# Design review of an antibody Fv against ribosomal protein uL10

The target was large ribosomal subunit protein uL10 from Buchnera aphidicola subsp. Acyrthosiphon pisum.

Target sequence: MALSIHDKKIIVSKINKISNTALSAVTADLQGVCVNKINELRKSGREVGVKMSIVQNTLLSLAIKNTVFECLKKKLKGSTFIAYSMIHPGSGARLFKEFSKKNTQFKITGAAFEGKLLSILEINQLADMPTYKEAIIKLLLTWKMLIAGKLIYTLSAIKQKKETS

Starting Fv, with heavy chain (HC) and light chain (LC) each numbered sequentially: VH: EVQLVESGGGLVQPGRSLRLSCTASGFTLDDDHIDWVRQAPGKGLEWVAEIHSSKYPTHTEYAESVKGRFTISRDDSKSIVYLQMNSLRTEDTALYYCTRYIVKDPFDEDKTEEAVWGKGTTVTVSS VL: DIQMTQSPSSVSASVGDRVTITCRASQSIYNNLNWYQQKPGKAPKLLIYKASNLASGVPSRFSGSGSGTDFTLTISSLQPEDFASYFCQQIDTLPLTFGGGTKVEME

A model of the two together, with the target as the first chain:
């Protein structure tokens, strides 16, 4: 569907506003991905504070000018699917990475974080960044492993004493 | 509730000026666009001018019939849009509406589109 | 400028009648067409947006169809409150342009 004049103006305004508050942005090419799968992805994004939309290159270029995401201009071709992470900076990259594993036609084309255009390695690092909850869970699991290790060592020491006495 | 209220209409002589105001309530004006549309007595609707957020490169637009004579402006802190009408002519006689058309947010596909119109303010230009 | 040609200019109809109003654009506007209802002394009210989508609070007896250059507004069973003027508006490009209107009046 072609965009009305008001659709175009709102897209530029909304994206500019989001670009001034978002923590990171990730772009992708949707060629060949079915609409039902994209709708599922957008739903998943809403649950973790990621705003996603398909945006024409010319409108997106206008909207990101003079923002920390202007560096993405070099990655914009045709219509771009963009995800803005609003709460946790890695959420968008993680969703796109996981979606790309299930949908081979979906290709991540770029990302920006802290005013810098990210390499493929940096995108993967952003995607793997733990949330606060995940960091707490990792800490608790580490404590459990340390406690269990001490018990095994202590039991081994007791067993050794019994065998020599 | 979203409302638009026009004011500033009246009777003026040709060549004079008049400033219309459109006061918005129930929403934040800074992201939105506002249009002026007029309806001459017994005639159809004619678009006059549009203003939107200053973030868009061309944030004001005018119909050819008013270009150079009318100026649209906005004061977001007061939620008011102005239409400054200079060098008025008899053919500018009309009921002037301000209107807001709300399109779907590209990031939220659940909303329907809406149009909000004011009641209008009458401008009569005659000797 | 995109010219909007609306027909008929008036319709005499009775409660219960099916009423059909058409708009033709001078060039393709895709689905970027709105329909409005306007009663005397009142502001216009949005009925249909983007050619076929029913606006909030509008009864289902109103429907819109068409794309490109030819568009139709249909009232399936006319009610007493539907006697009013109706007009289309293209929203594809500036200047925004309107159809000449159709007055639906009691026979």
């Amino acid at each position: 569907m072609a965009l009305s004049i008001h659709d175009k103006k709102i897209i530029v305004s909304k994206i500019n506003k989001i670009s001034n508050t978002a923590l990171s942005a990730v772009t992708a090419d949707l060629q060949g991905v079915c609409v039902n799968k994209i709708n599922e992805l957008r739903k998943s994004g809403r649950e973790v504070g990621v705003k996603m939309s398909i945006v024409q290159n010319t409108l997106l270029s206008l909207a990101i000018k003079n923002t920390v995401f202007e560096c993405l201009k070099k990655k914009l071709k045709g219509s771009t699917f963009i995800a803005y992470s609003m709460i946790h900076p890695g959420s968008g990259a993680r969703l796109f990475k996981e979606f790309s594993k299930k949908n081979t036609q979906f290709k991540i084309t770029g990302a920006a974080f802290e005013g810098k255009l990210l390499s493929i390695l940096e995108i993967n690092q952003l995607a793997d960044m733990p949330t606060y909850k995940e960091a707490i869970i990792k800490l608790l699991l580490t404590w459990k492993m340390l406690i269990a290790g001490k018990l095994i060592y202590t039991l081994s020491a007791i067993k050794q004493k019994k065998e020599t006495s | 509730e979203v409302q638009l209220v026009e004011s500033g209409g009246g009777l003026v002589q040709p060549g004079r000026s008049l400033r219309l105001s459109c006061t918005a309530s129930g929403f934040t004006l800074d992201d939105d666009h506002i249009d002026w549309v007029r309806q001459a007595p017994g005639k159809g609707l004619e678009w006059v001018a549009e203003i939107h957020s200053s973030k868009y490169p061309t944030h004001t637009e005018y119909a050819e019939s008013v270009k150079g004579r009318f100026t649209i402006s906005r004061d977001d802190s007061k939620s008011i849009v102005y239409l400054q009408m200079n060098s008025l002519r008899t053919e500018d006689t009309a009921l002037y509406y301000c209107t807001r058309y709300i399109v779907k947010d590209p990031f939220d596909e659940d909303k329907t589109e809406e149009a909000v119109w004011g009641k209008g303010t009458t401008v009569t230009v005659s000797s | 400028d995109i010219q909007m040609t609306q027909s008929p200019s008036s319709v005499s109809a009775s409660v219960g009648d099916r009423v059909t109003i058409t708009c033709r654009a001078s060039q393709s506007i895709y689905n970027n067409l709105n329909w409005y209802q306007q009663k005397p002394g009142k502001a216009p009210k949005l009925l249909i947006y983007k050619a076929s989508n029913l606006a909030s609070g509008v009864p289902s007896r109103f429907s819109g169809s068409g794309s490109g250059t030819d568009f139709t507004l249909t009232i399936s069973s006319l009610q007493p409150e539907d006697f009013a003027s109706y007009f289309c508006q293209q929203i594809d490009t500036l200047p925004l342009t309107f159809g000449g209107g159709t007055k639906v009046e009691m026979e």

All structures, and the direction in which each change moved binding, were computed predictions that no measurement has confirmed.

1. The first variant changed L to G at LC position 96, where the CDR-L3 leucine rested against target H6. The predicted effect was strongly negative, and the starting design remained the parent. No reliable pose emerged. Glycine has no side chain, so it probably removed support for target H6 and loosened the loop.

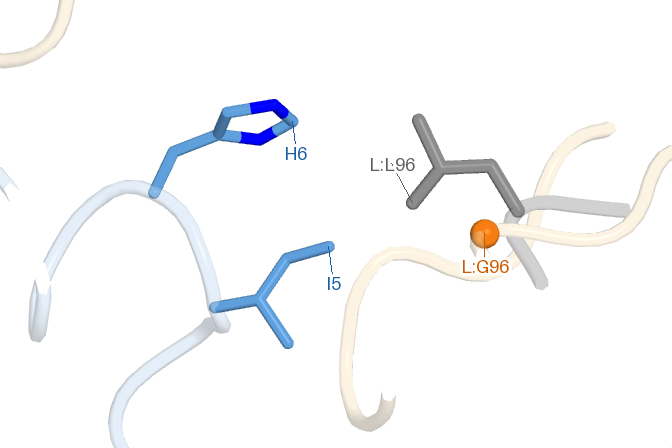
L to G at LC position 96, with the old side chain gray, the new residue orange and target I5 and H6 blue. These views use one predicted model apiece and draw its polar contacts as dashes; the text counts only contacts that most of the models share.

2. Two CDR-H3 changes came together: F to A at HC position 107 and E to W at HC position 109. The phenylalanine lay among target I15, I18, K51, M52, S53 and Y84, and the glutamate formed a salt bridge with target R42. This variant was far inferior by the score and was dropped. It could not be placed on the target with confidence. Emptying a largely hydrophobic pocket was a plausible cause, but the bulky tryptophan may also have contributed.

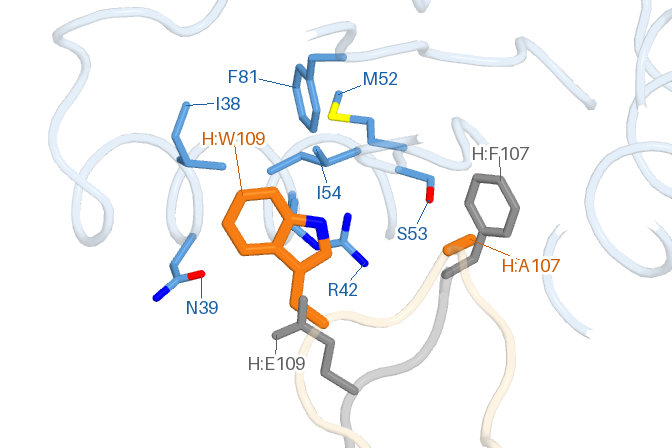
F to A at HC position 107 and E to W at HC position 109, with nearby target residues including R42, M52 and S53.

3. P was changed to E at HC position 106. This CDR-H3 proline contacted target I11 and K14, with backbone hydrogen bonds to target R42 and S53. The parent was kept, as the predicted effect was strongly negative. The bound arrangement was uncertain. A flexible, charged residue probably could not replace a ring that both shaped the loop and covered nonpolar surface.

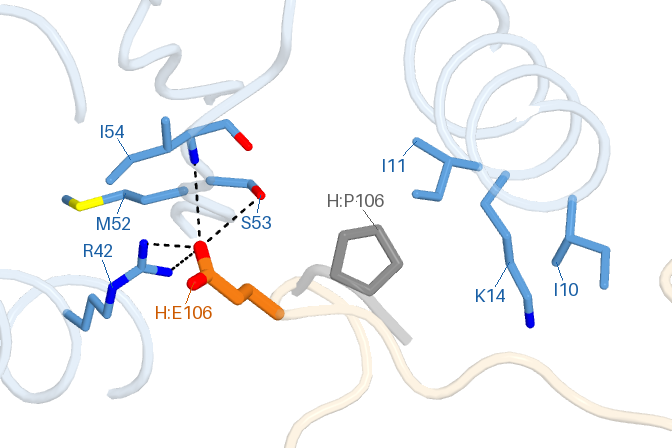
P to E at HC position 106, among target residues including I11, K14, R42 and S53.

4. Changing E to P at HC position 109 replaced the CDR-H3 glutamate that paired with target R42. The variant was superior by the score and became the parent. Proline lay against that arginine, while the salt bridge and the backbone hydrogen bond from HC P106 to target R42 disappeared. A stiffer loop may have outweighed those polar contacts.

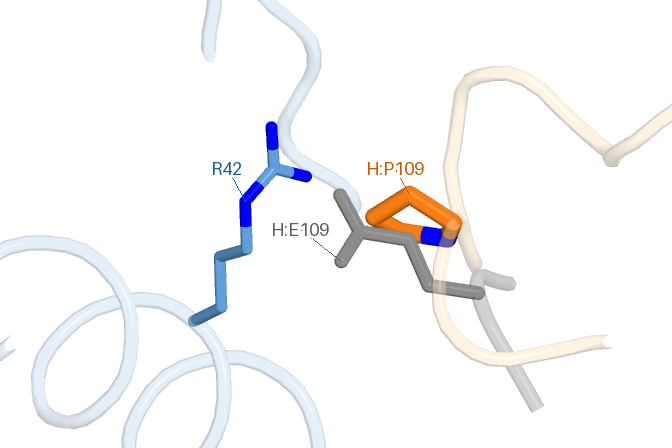
E to P at HC position 109, beside target R42.

5. This variant combined Y to L at HC position 56, in CDR-H2, with D to E at HC position 105, in CDR-H3. The tyrosine touched target V12 and N16, and the aspartate made a salt bridge with target K14. By the score the pair was far inferior, and neither was kept. Leucine held target V12 but lost N16, glutamate preserved the bridge, and LC L94 gained contact with target I5. Losing the broad ring may have mattered, although the longer acid could also have strained its loop.

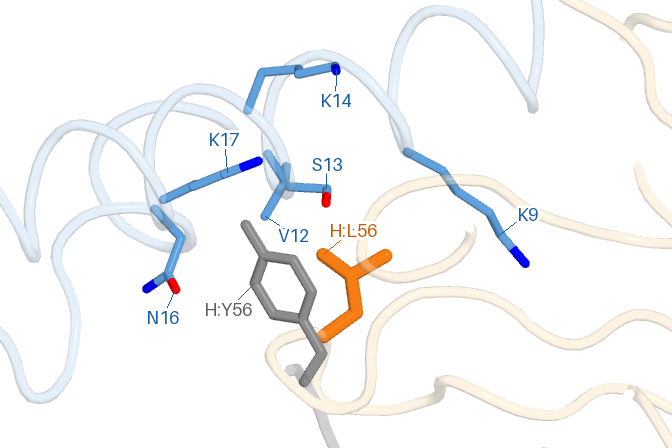
Y to L at HC position 56, with target residues including K9, V12 and N16.

6. At HC position 104 in CDR-H3, K was changed to P. The lysine had only grazed target I10. The predicted effect was negative, so the parent stayed. Proline made no lasting target contact, HC V103 lost target H6 and D7, and HC D105 lost its salt bridge to target K14. New bridges from HC D108 to target R46 and HC E113 to target K14 apparently did not compensate. Proline here probably bent the loop unfavorably.

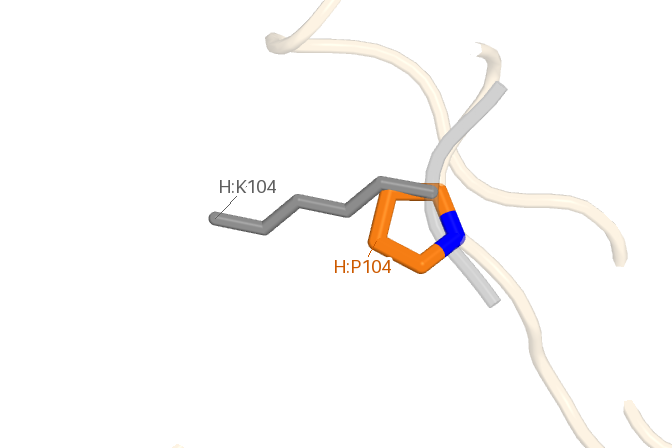
K to P at HC position 104, with no target residue near enough to draw.

7. D was changed to L at HC position 30, a CDR-H1 site without stable target contact. The variant scored about level with the parent and was not adopted. Leucine also stayed clear of the target, although LC L94 picked up target I5. The position seemed too peripheral for this swap to matter.

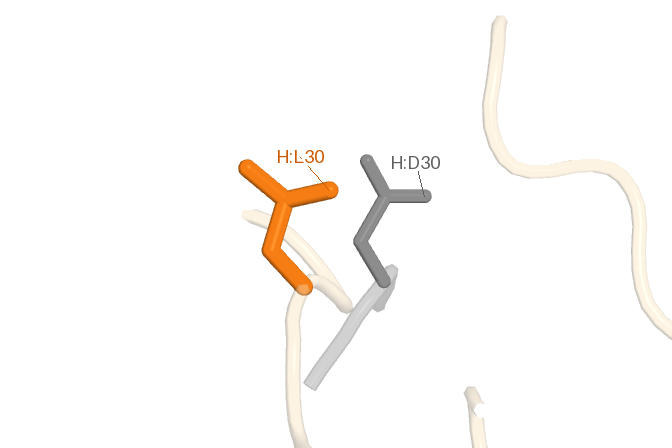
D to L at HC position 30, with the old binder overlaid on the new pose and no target residue close enough to show.

8. The next change was I to D at LC position 91 in CDR-L3. Isoleucine sat against target S4 and shared a backbone-to-backbone hydrogen bond with target I5. The predicted effect was positive, making this variant the parent. Aspartate kept both interactions. Elsewhere, backbone hydrogen bonds formed from HC D31 to target S13 and HC K104 to target D7, while the losses included the hydrogen bond from HC H33 to target H6. A small polar residue may have suited the surroundings of target S4 better, though the local contacts did not explain the gain.

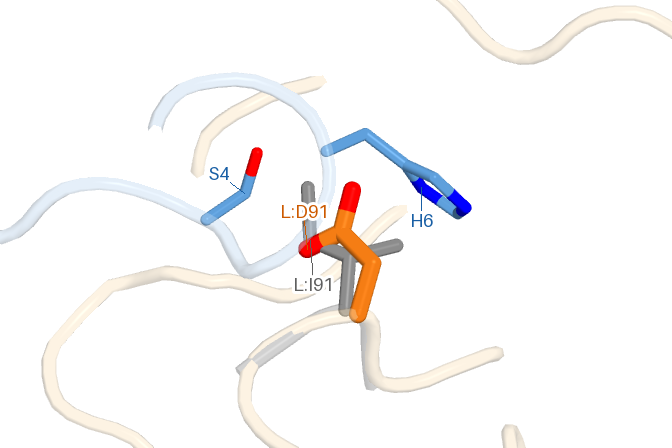
I to D at LC position 91, near target S4 and H6.

9. F to Y at HC position 107 was paired with Y to H at LC position 30. The phenylalanine nestled among target K14, I15, I18, K51, M52 and S53, and the CDR-L1 tyrosine touched target A2. Far inferior by the score, the variant was discarded. It gave no dependable pose. The added hydroxyl may have been hard to bury in the pocket, but its effect could not be separated from the LC change.

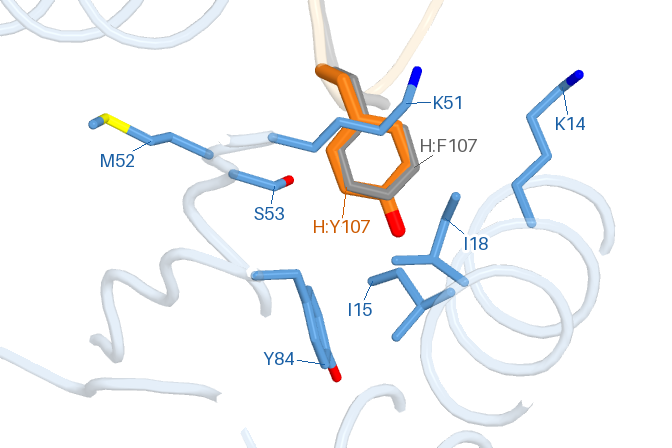
F to Y at HC position 107, with target residues including I15, I18, M52 and Y84.

10. This variant changed V to Q at HC position 103 and D to M at LC position 92. The CDR-H3 valine contacted target H6 and I10, while the CDR-L3 aspartate just brushed target L3 and I5. The predicted effect was roughly neutral, and the parent was retained. Glutamine kept the valine's partners, and methionine made a main-chain hydrogen bond with target I5. HC F107 gained target Y84, but HC E113 approached the like-charged target D7, so gains and costs may have cancelled.

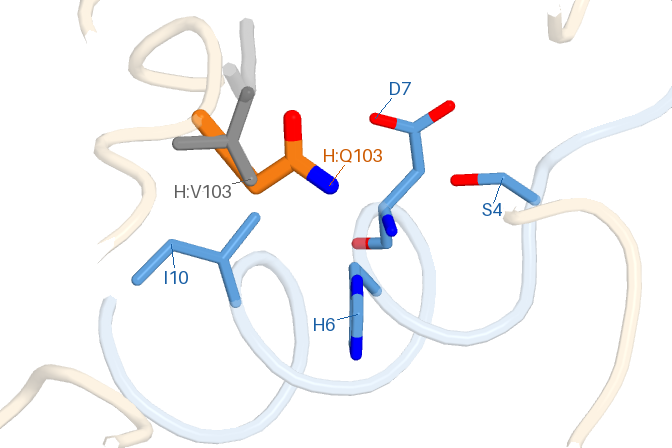
V to Q at HC position 103, with target S4, H6, D7 and I10.

11. K to H at HC position 55 came with Y to G at HC position 101. The CDR-H2 lysine scarcely reached target N16 and N20, and the CDR-H3 tyrosine leaned on target H6. The combination was superior by the score and was carried forward as the parent. Histidine settled against target S13, N16 and K17, whereas glycine had no persistent contact. HC H33 gained contact with target K9 and I10, including a hydrogen bond to the K9 backbone. The new ring may have fitted the helix better, or removing tyrosine may have let the binder reseat; neither change was tested alone.

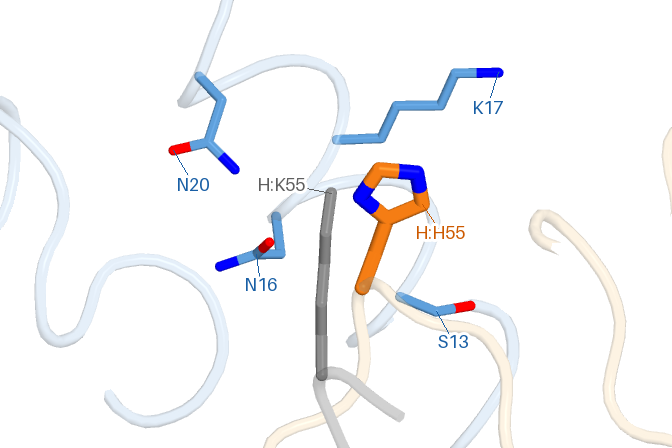
K to H at HC position 55, beside target S13, N16, K17 and N20.

12. P was changed to I at HC position 57, where the CDR-H2 proline met target L62. A strongly negative predicted effect left the parent in place. Isoleucine made no steady contact, and HC H33 shifted from target K9 and S13 toward H6. Proline probably maintained a loop shape that hydrophobicity alone could not supply.

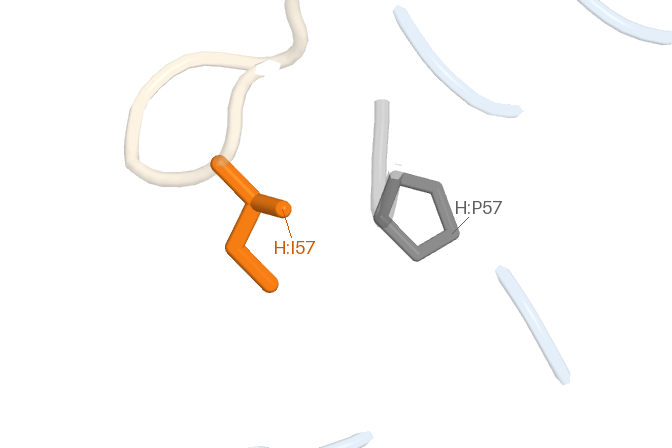
P to I at HC position 57, with the old binder superimposed on the new pose and no target residue within drawing range.

13. In CDR-L2, K was changed to T at LC position 50. The lysine formed a salt bridge with target D7 and a hydrogen bond to the backbone of target A2. The score was essentially unchanged, and the parent stood. Threonine lost both interactions, but HC K104 formed a bridge to target D7, which may have made up the difference.

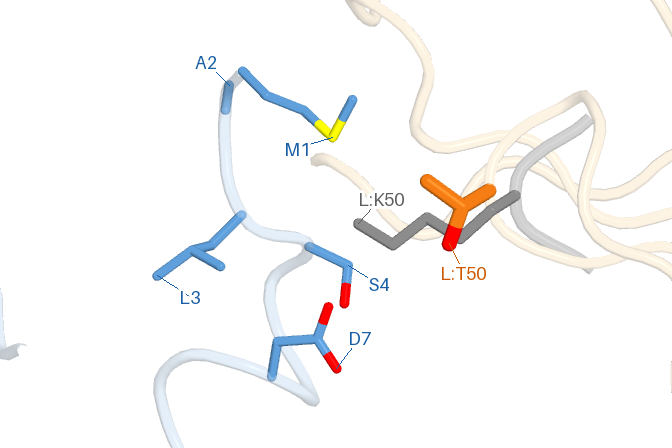
K to T at LC position 50, with target M1, A2, L3, S4 and D7.

14. S to I at HC position 53 was combined with K to L at LC position 50. The CDR-H2 serine lightly touched target S13, and the lysine engaged target A2 and D7. This variant was far inferior by the score and was set aside. Neither new residue held a target contact, HC H33 lost its hydrogen bonds to target K9 and S13, and HC H55 lost target S13. Since the lysine had been replaceable by threonine, disturbance of CDR-H2 by isoleucine was plausible, although a penalty from leucine could not be excluded.

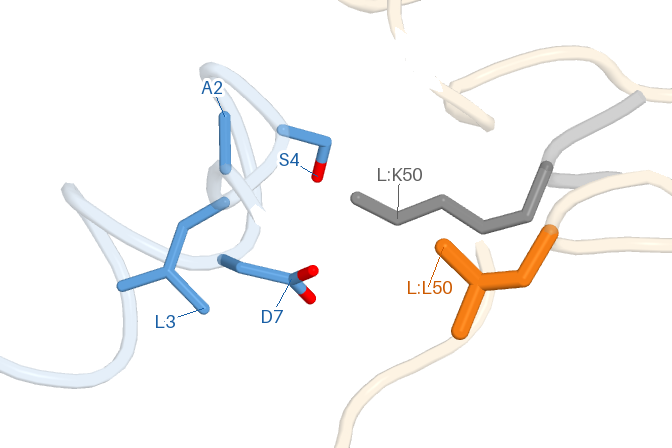
K to L at LC position 50, with target A2, L3, S4 and D7.

15. D was changed to S at LC position 91, where aspartate touched target S4 and bonded through its backbone to target I5. The predicted effect was negligible, so aspartate stayed. Serine kept the backbone bond but lost the contact with target S4. The earlier gain over isoleucine therefore probably reflected small size or polarity more than negative charge.

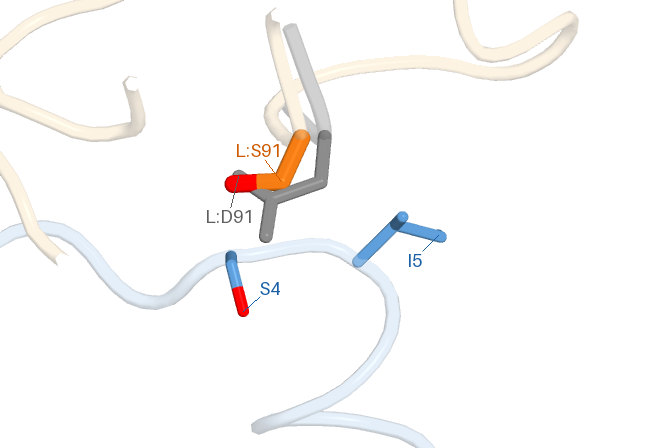
D to S at LC position 91, near target S4 and I5.

16. Changing P to M at HC position 57 replaced the proline resting on target L62. The variant was inferior by the score and was not kept. Methionine only skimmed target V12 and L62, and HC H33 again traded target K9 for H6. Salt bridges appeared from HC D30 to target K17 and HC D31 to target K14. As with isoleucine, losing proline's backbone constraint was the likely cost.

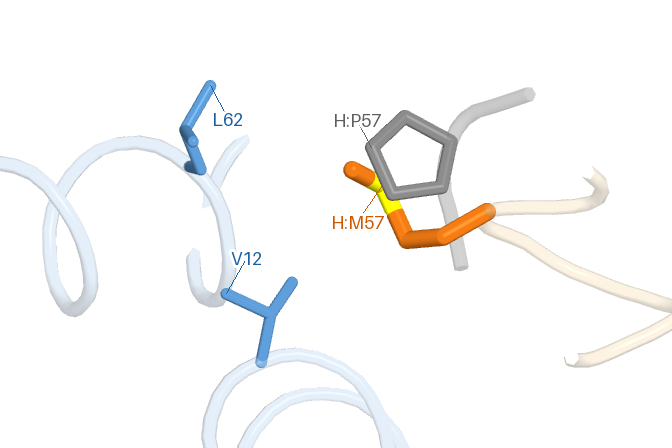
P to M at HC position 57, with target V12 and L62.

The best design was variant 11, which was far superior to the start by the score and had a confidently predicted interface. It carried K to H at HC position 55, Y to G at HC position 101, E to P at HC position 109 and I to D at LC position 91.

Final sequence: VH: EVQLVESGGGLVQPGRSLRLSCTASGFTLDDDHIDWVRQAPGKGLEWVAEIHSSHYPTHTEYAESVKGRFTISRDDSKSIVYLQMNSLRTEDTALYYCTRGIVKDPFDPDKTEEAVWGKGTTVTVSS VL: DIQMTQSPSSVSASVGDRVTITCRASQSIYNNLNWYQQKPGKAPKLLIYKASNLASGVPSRFSGSGSGTDFTLTISSLQPEDFASYFCQQDDTLPLTFGGGTKVEME

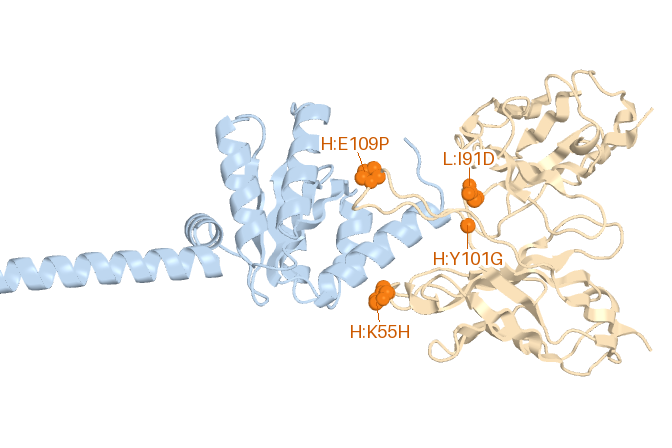
The whole final complex, with the target pale blue, the binder pale orange and side chains that differ from the start as orange spheres.

Against this target, the predictions favored a shaped, nonpolar CDR-H3 tip. HC F107 filled the pocket around target I15, I18, M52 and Y84, HC P106 covered target I11 and K14, and HC P109 lay against target R42. Along the target helix from K9 to K17, they favored rings: HC H33, H52, H55 and Y56, with HC P57 on nearby target L62. The benefit of HC H55 was seen only together with HC G101. Acidic residues complemented the helix's lysines, with HC E50 and E61 at target K9 and HC D31 at target K17, although none was varied.

Near the target's N terminus, the predictions favored keeping LC L96 and placing a small polar residue, aspartate or serine, at LC position 91 with its backbone bond to target I5. HC position 30 tolerated leucine, LC position 50 tolerated threonine, and some individual salt bridges were dispensable. The changes to avoid were replacing HC P57 or P106, adding proline at HC position 104 and cutting LC L96 to glycine. Changes at HC positions 53, 56 and 107 also looked risky, though that evidence came only from paired changes.